# Fitting a minibinder to a helical face of a DUF4242 protein

How does a small protein grip a surface where greasy and polar groups lie side by side? That was the problem posed by our target, a bacterial DUF4242 domain-containing protein. Its site, built from helices and a short loop, set leucine, methionine and isoleucine among amides, serines and charged side chains. A binder had to cover the hydrocarbon while offering partners to any polar groups it cut off from water.

The target sequence: MGKYMIETPHAAVDCRLIINQLHSQGYLYNFEWGCADGVHCGWAIVEAESEEQARMIVPSIVRKDARVVRLLKFDVDEAGEIHPF

The starting design, a 93-residue minibinder: MTEVEREWFEKRFERAKGDSFKSVIAIYDLLVGEFDSEEEVKEFVEFFWEQLKKLDKKTSKLTLEFLKEQLKDHPNPLVRAFPERLEKYIEEQ

In silico complex, binder last:
């Protein structure tokens, strides 16, 4: 299992379909949207077994346009060294 | 279809079981995918048919009405043939 950022740019005409698809899957409320600023894009952080699995959450009509990125956290130890976790 | 895609849709259809509208919405998501080769079309056609055969009669009839509208102008003849194929299957049950 990993944590992934999903970014779903889309045309304004597709917005309702994307929202309905995400709602039917139970993922709608994982997404935040840029519509207030006229940016037709949604963003979500999800857990998945792979990038490919996370991408499947994105509706087919815009799946190829989505950016899916594996996320890490970082910590700094007492010696000042940076460690991913 | 990749194995991840197949497993995703299989799970999605199972979660939608008993809910005709969720099933039709899931079917629509599968249908709007792009196909880059004849081999991909054949794999899609067989997978799609496997899912359609699992539907209860009420959902099958709703799906038939949906497919008649959605597929009438589809560029691939194998995909355009699905409404007739499903209709014949329902009649034989």
């Amino acid at each position: 299992m990993g944590k992934y950022m999903i970014e779903t740019p889309h045309a304004a005409v597709d917005c309702r379909l994307i929202i309905n698809q995400l709602h039917s899957q139970g993922y709608l409320y994982n997404f935040e949207w840029g519509c207030a600023d006229g940016v037709h894009c949604g963003w979500a952080i999800v857990e998945a077994e792979s990038e490919e699995q996370a991408r499947m959450i994105v509706p087919s009509i815009v799946r190829k346009d989505a950016r899916v990125v594996r996320l890490l956290k970082f910590d700094v130890d007492e010696a000042g060294e940076i460690h991913p976790f | 279809m990749t194995e991840v895609e197949r497993e995703w849709f299989e799970k999605r259809f199972e979660r939608a079981k008993g809910d005709s509208f969720k099933s039709v919405i899931a079917i629509y998501d599968l249908l709007v995918g792009e196909f880059d080769s004849e081999e991909e079309v054949k794999e899609f056609v067989e997978f799609f048919w496997e899912q359609l055969k699992k539907l209860d009669k009420k959902t099958s009839k709703l799906t038939l009405e949906f497919l008649k509208e959605q597929l009438k102008d589809h560029p691939n003849p194998l995909v355009r043939a699905f409404p007739e194929r499903l209709e014949k299957y329902i009649e034989e049950q």

Every structure, and every verdict on whether binding rose, fell or held steady, was computed rather than measured. Each variant was made from the working design, meaning the best so far, and compared with it.

## The near end of helix 1

When the mutation of binder Val4 to Gly was introduced, the predicted complex was weaker. Valine had rested against the target's Glu52 and Gln53, and with glycine the binder could not be placed reliably. Glycine offers no side chain and tends to loosen helices, so either effect may have contributed.

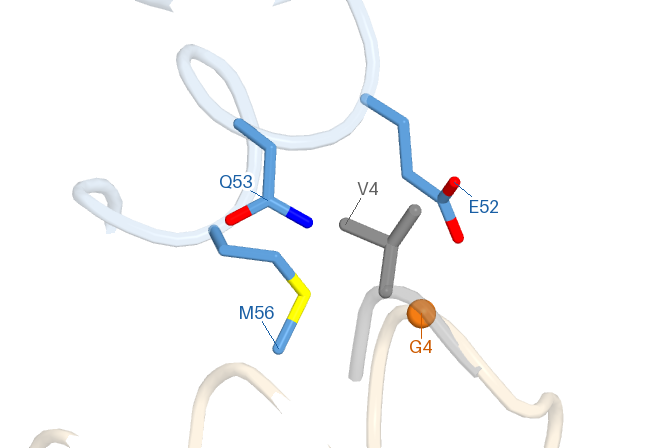
Binder Val4 (gray) to Gly (orange), with target Glu52, Gln53 and Met56 in blue. Only one of the repeated predictions is pictured each time, with dashes for its possible hydrogen bonds; the discussion ignores those that don't recur across predictions.

Binder Val4 to Glu was evaluated next, and the computed call was strongly unfavorable. Again, no trustworthy arrangement emerged. Repulsion from target Glu52 was plausible, but the simplest reading of both variants was that this spot suited a compact nonpolar group. Valine stayed.

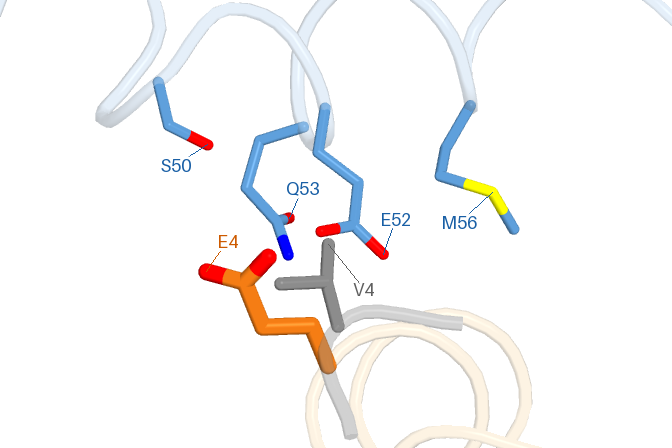
Binder Val4 to Glu, near target Ser50, Glu52, Gln53 and Met56.

## Around the target's loop and Met56

For the variant taking binder Val32 to Gly, in helix 2, predicted binding improved. Valine had leaned on target Ile61, whereas glycine only grazed Ser60 and Ile61. But consider the neighbors: binder Tyr28 now reached Ile61, and the backbone of binder Gly33 hydrogen-bonded to Ser60. Removing a side chain apparently let this stretch settle against the target's loop. This became the working design.

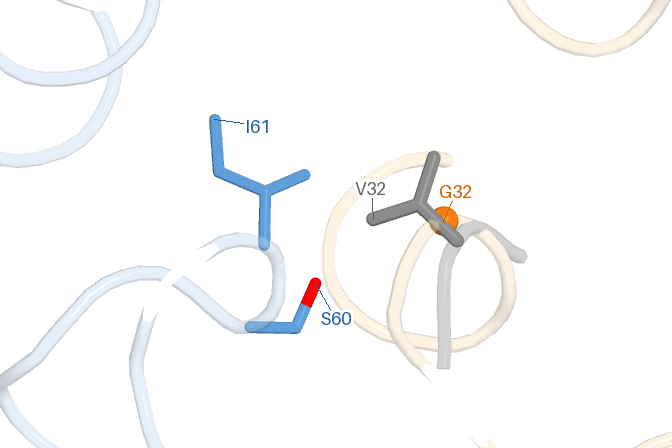
Binder Val32 to Gly, beside target Ser60 and Ile61.

When binder Asp29 was changed to Glu, the modelled complex was much weaker. From helix 2, aspartate had touched target Gln21, formed a salt bridge with Arg63 and made several hydrogen bonds with Ser60, involving both side chains and backbones. The variant had no dependable binding geometry. Since glutamate kept the charge, its extra methylene probably put that network out of register. Aspartate was retained.

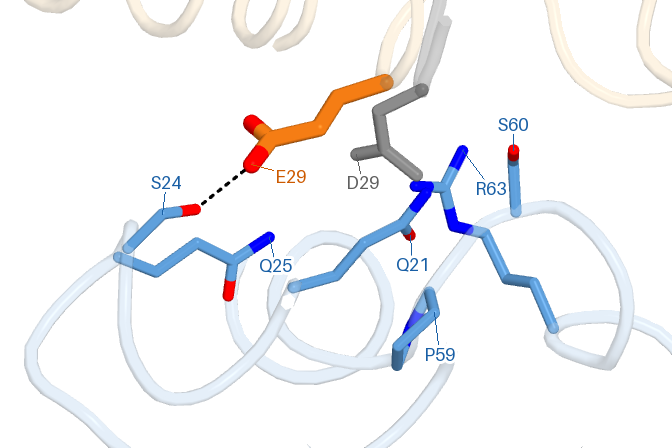
Binder Asp29 to Glu, with target residues including Gln21, Ser60 and Arg63.

The opposite swap, binder Glu5 to Asp in helix 1, drew a strongly unfavorable prediction. Glutamate had lain against target Met56, and the shorter acid left the binder's position uncertain. Aspartate may have lacked the reach, and it is also a poorer helix former, so the two acids should not be assumed interchangeable. Glu5 stayed.

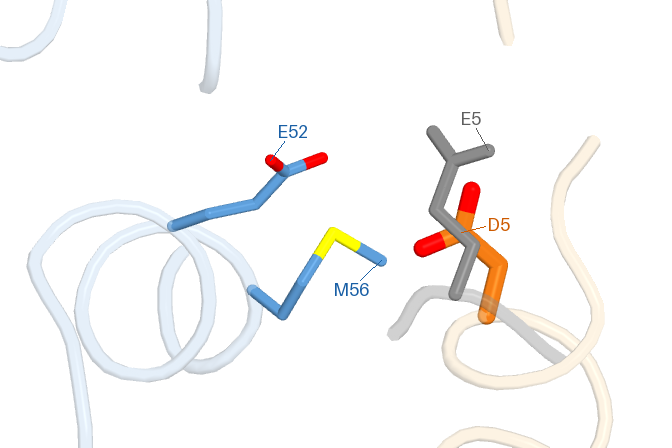
Binder Glu5 to Asp, near target Glu52 and Met56.

For the variant taking binder Gly32 to Ile, binding was predicted to deteriorate. Isoleucine made contact with target Ile61, but binder Tyr28 lost its own contact there, and binder Gly33 lost its hydrogen bond to target Ser60. The salt bridge to target Lys64 passed from binder Asp36 to Glu34. Like valine, isoleucine seemed to hold its neighbors away from the loop, and glycine was kept.

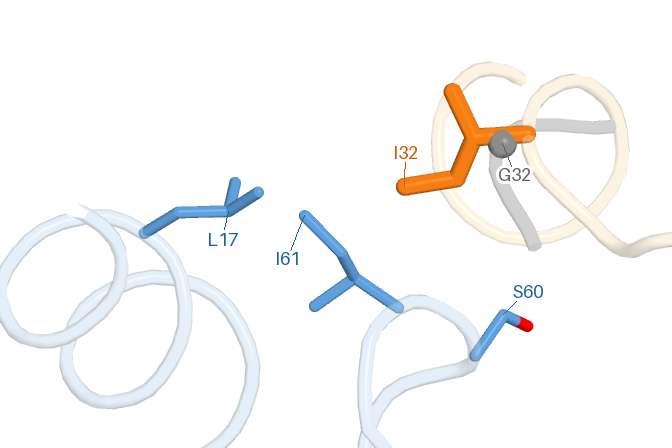
Binder Gly32 to Ile, with target Leu17, Ser60 and Ile61.

## The middle of helix 2 and the scaffold behind it

When binder Ile25 was mutated to Met, the predicted complex was much tighter. In the working design, isoleucine had engaged only target Gln21, through packing and a backbone hydrogen bond. Methionine kept both and spread onto target Leu17, Asn20 and Ser24, while binder Phe21 gained contacts with target Asn20, His23 and Ser24. A flexible, unbranched, nonpolar chain probably followed this helical surface better. The mutation was carried forward.

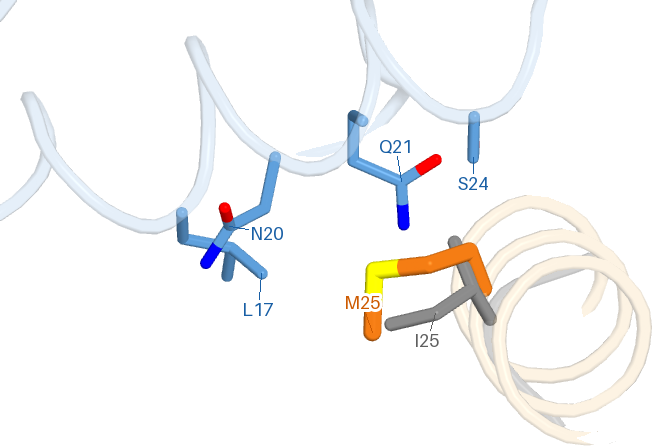
Binder Ile25 to Met, facing target Leu17, Asn20, Gln21 and Ser24.

Binder Phe48 to Ala, in helix 3, was evaluated, and the computed call was favorable. Neither residue touched the target consistently, although binder Trp8 gained a hydrogen bond to target Gln25. A shift in the binder's internal packing was possible, but the contacts did not establish a cause. Ala48 joined Gly32 and Met25 in the working design.

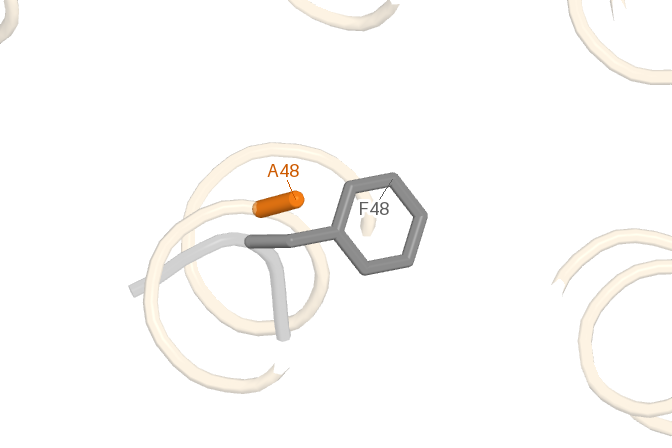
Binder Phe48 to Ala, with no target residue close enough to be drawn.

For the variant taking binder Met25 to Lys, predicted binding deteriorated sharply. Lysine still met target Gln21 and Ser24 and kept the backbone hydrogen bond, but it gave up Asn20. Binder Phe21 also came away from target Asn20 and His23, and the bond from binder Trp8 to target Gln25 disappeared. Length and flexibility were evidently not enough, perhaps because a charged tip is costly to shield from water. Methionine stayed.

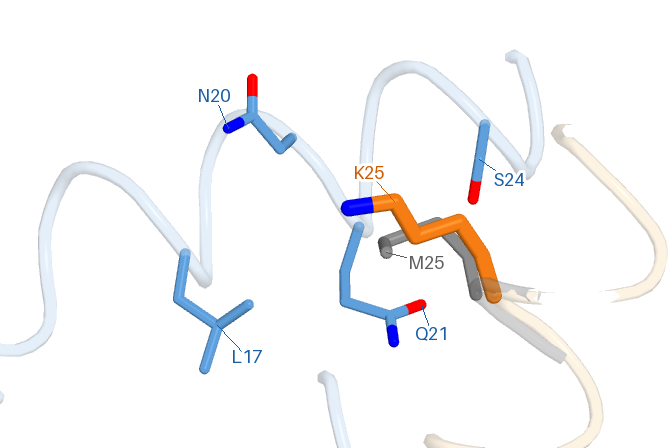
Binder Met25 to Lys, facing target Leu17, Asn20, Gln21 and Ser24.

## The Met56 patch and the surface at Ser24

When binder Trp8 in helix 1 was replaced by His, the modelled complex was about as tight as before. Tryptophan had covered target Tyr27, Gln53, Met56 and Ile57 and hydrogen-bonded to Gln25, while histidine retained only Met56. The contacts did not explain why so much could be shed at so little cost. With no clear gain, the working design kept tryptophan.

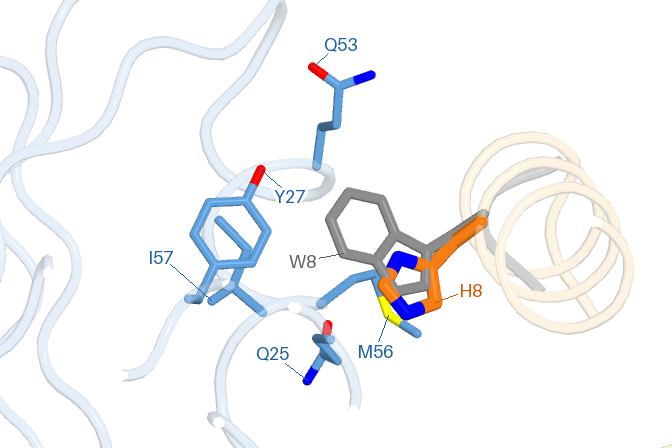
Binder Trp8 to His, among target Gln25, Tyr27, Gln53, Met56 and Ile57.

Binder Lys22 to Leu, in helix 2, was assessed, and the prediction was neutral. Both side chains rested on target Ser24, although binder Phe21 lost touch with target Asn20. The contact at position 22 seemed not to need a charge. Lysine remained.

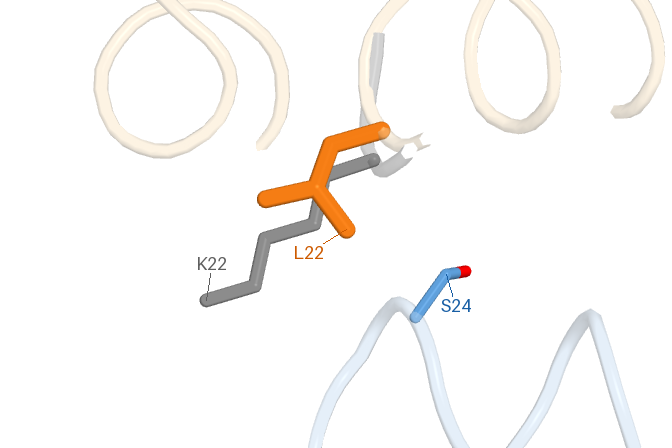
Binder Lys22 to Leu, beside target Ser24.

For the variant taking binder Glu5 to Phe, binding was expected to fall steeply. Glutamate had sat against target Met56 but close to the like charge of target Glu52. Phenylalanine removed the binder's charge there, yet no convincing complex was obtained. The ring may have been too bulky. Together with the aspartate result, this suggested that the position needed a fairly long, slender side chain, and glutamate was kept.

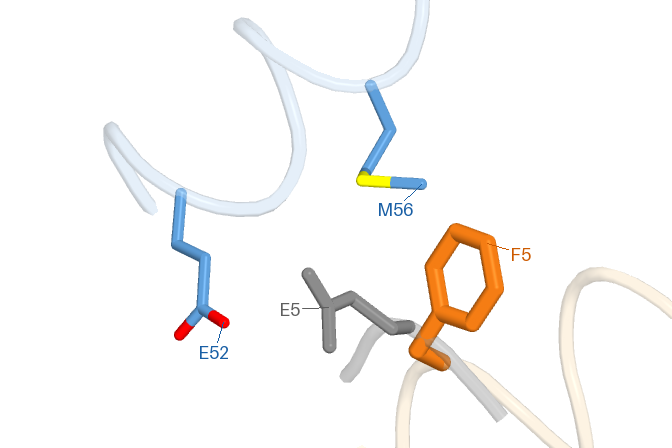
Binder Glu5 to Phe, laid onto the earlier design's pose, with target Glu52 and Met56.

When binder Trp8 was changed to Phe, predicted affinity was essentially no different. The smaller ring covered target Met56 and Ile57 but gave up Tyr27, Gln53 and the hydrogen bond to Gln25. All three rings tried here reached Met56, which may have been the contact that mattered. Tryptophan was retained.

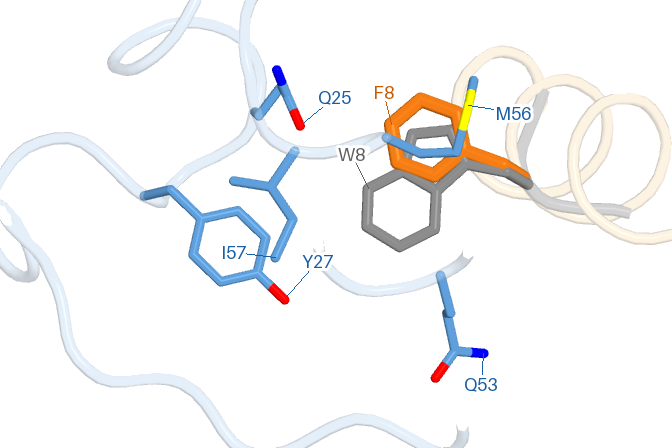
Binder Trp8 to Phe, among target Gln25, Tyr27, Gln53, Met56 and Ile57.

## Contacts with target Glu52, Ser24 and Lys64

Binder Thr2 to Arg, just ahead of helix 1, was evaluated, and the computed call was neutral. Threonine had hydrogen-bonded to target Glu52, whereas arginine found no lasting partner despite its complementary charge. Binder Glu5 also ceased to sit close to Glu52, so a lost bond and an eased repulsion may have offset each other. Threonine stayed.

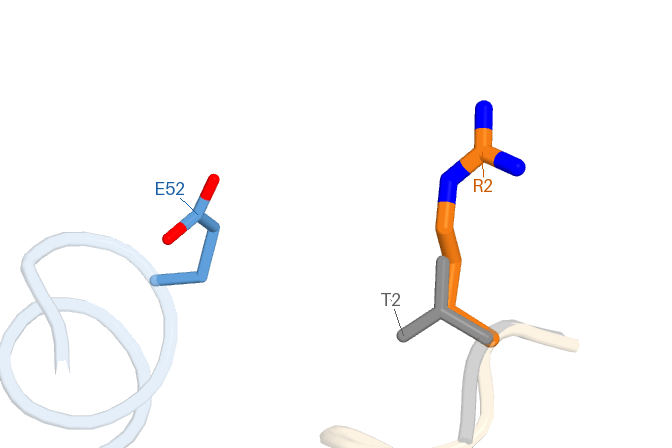
Binder Thr2 to Arg, near target Glu52.

For the variant taking binder Lys22 to Gln, binding was predicted to persist about unchanged. Glutamine lay against target Ser24 just as lysine had. Charged, nonpolar and neutral polar side chains had now fared alike, suggesting that this contact asked for no particular chemistry. The working design kept lysine.

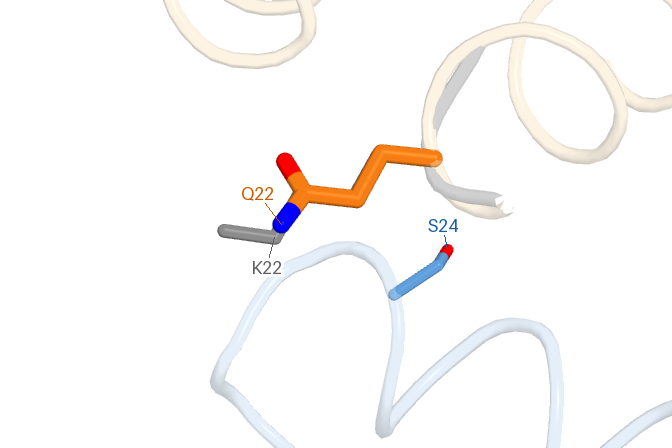
Binder Lys22 to Gln, beside target Ser24.

When binder Phe35 to Leu was introduced, in the loop after helix 2, the modelled complex was about as tight as before. Either residue merely brushed target Lys64, and in the variant binder Glu34 stopped resting against that lysine. These peripheral contacts probably contributed little, and the mutation was not adopted.

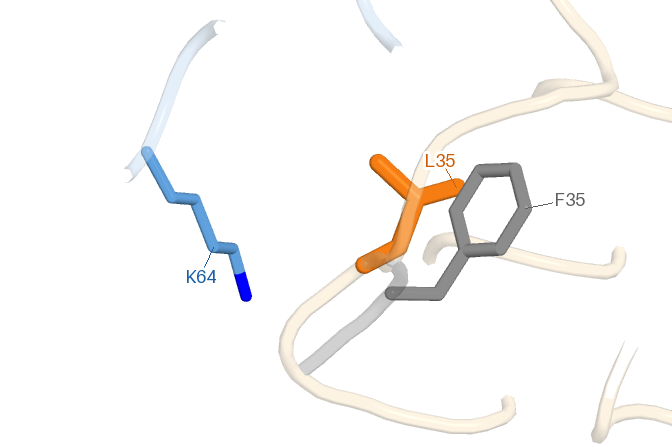
Binder Phe35 to Leu, near target Lys64.

## The interface as a whole

The best design overall carried three mutations: Ile25 to Met, Val32 to Gly and Phe48 to Ala. It was predicted to bind far better than the start, and its interface was modelled with confidence.

Its sequence: MTEVEREWFEKRFERAKGDSFKSVMAIYDLLGGEFDSEEEVKEFVEFAWEQLKKLDKKTSKLTLEFLKEQLKDHPNPLVRAFPERLEKYIEEQ

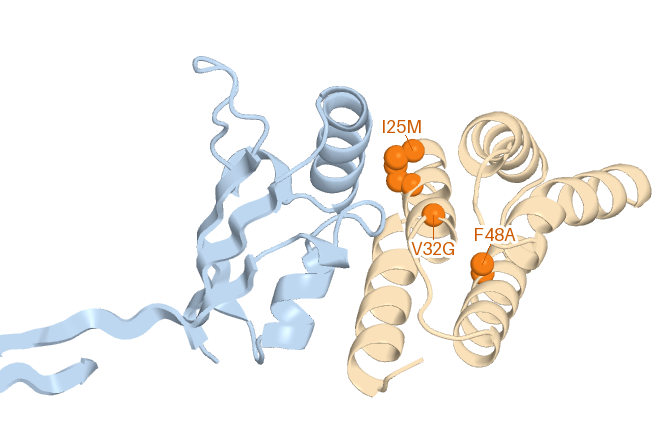
The whole final complex, with the target in pale blue, the binder in pale orange and the side chains that differ from the start as orange spheres.

So what did this target want from a binder? On helix 2, the predictions favored a flexible, nonpolar methionine at position 25, lying across target Asn20, Gln21 and Ser24 with binder Phe21 alongside, over a branched or charged chain. They favored the short acid at position 29, where aspartate tied together target Ser60 and Arg63. At position 32 they preferred glycine to valine or isoleucine, apparently because it let binder Tyr28 and Gly33 reach the target's loop.

On helix 1, the predictions favored a compact nonpolar group at position 4 and the slender reach of glutamate at position 5, while every aromatic ring tried at position 8 served about equally against target Met56. Binder positions 2, 22 and 35 tolerated the changes tested, and alanine was preferred at position 48, away from the target, for reasons that remained unclear. The choices to avoid, by these predictions, were glycine or glutamate at 4, a shorter acid or a bulky ring at 5, lysine at 25, a longer acid at 29 and a branched side chain at 32.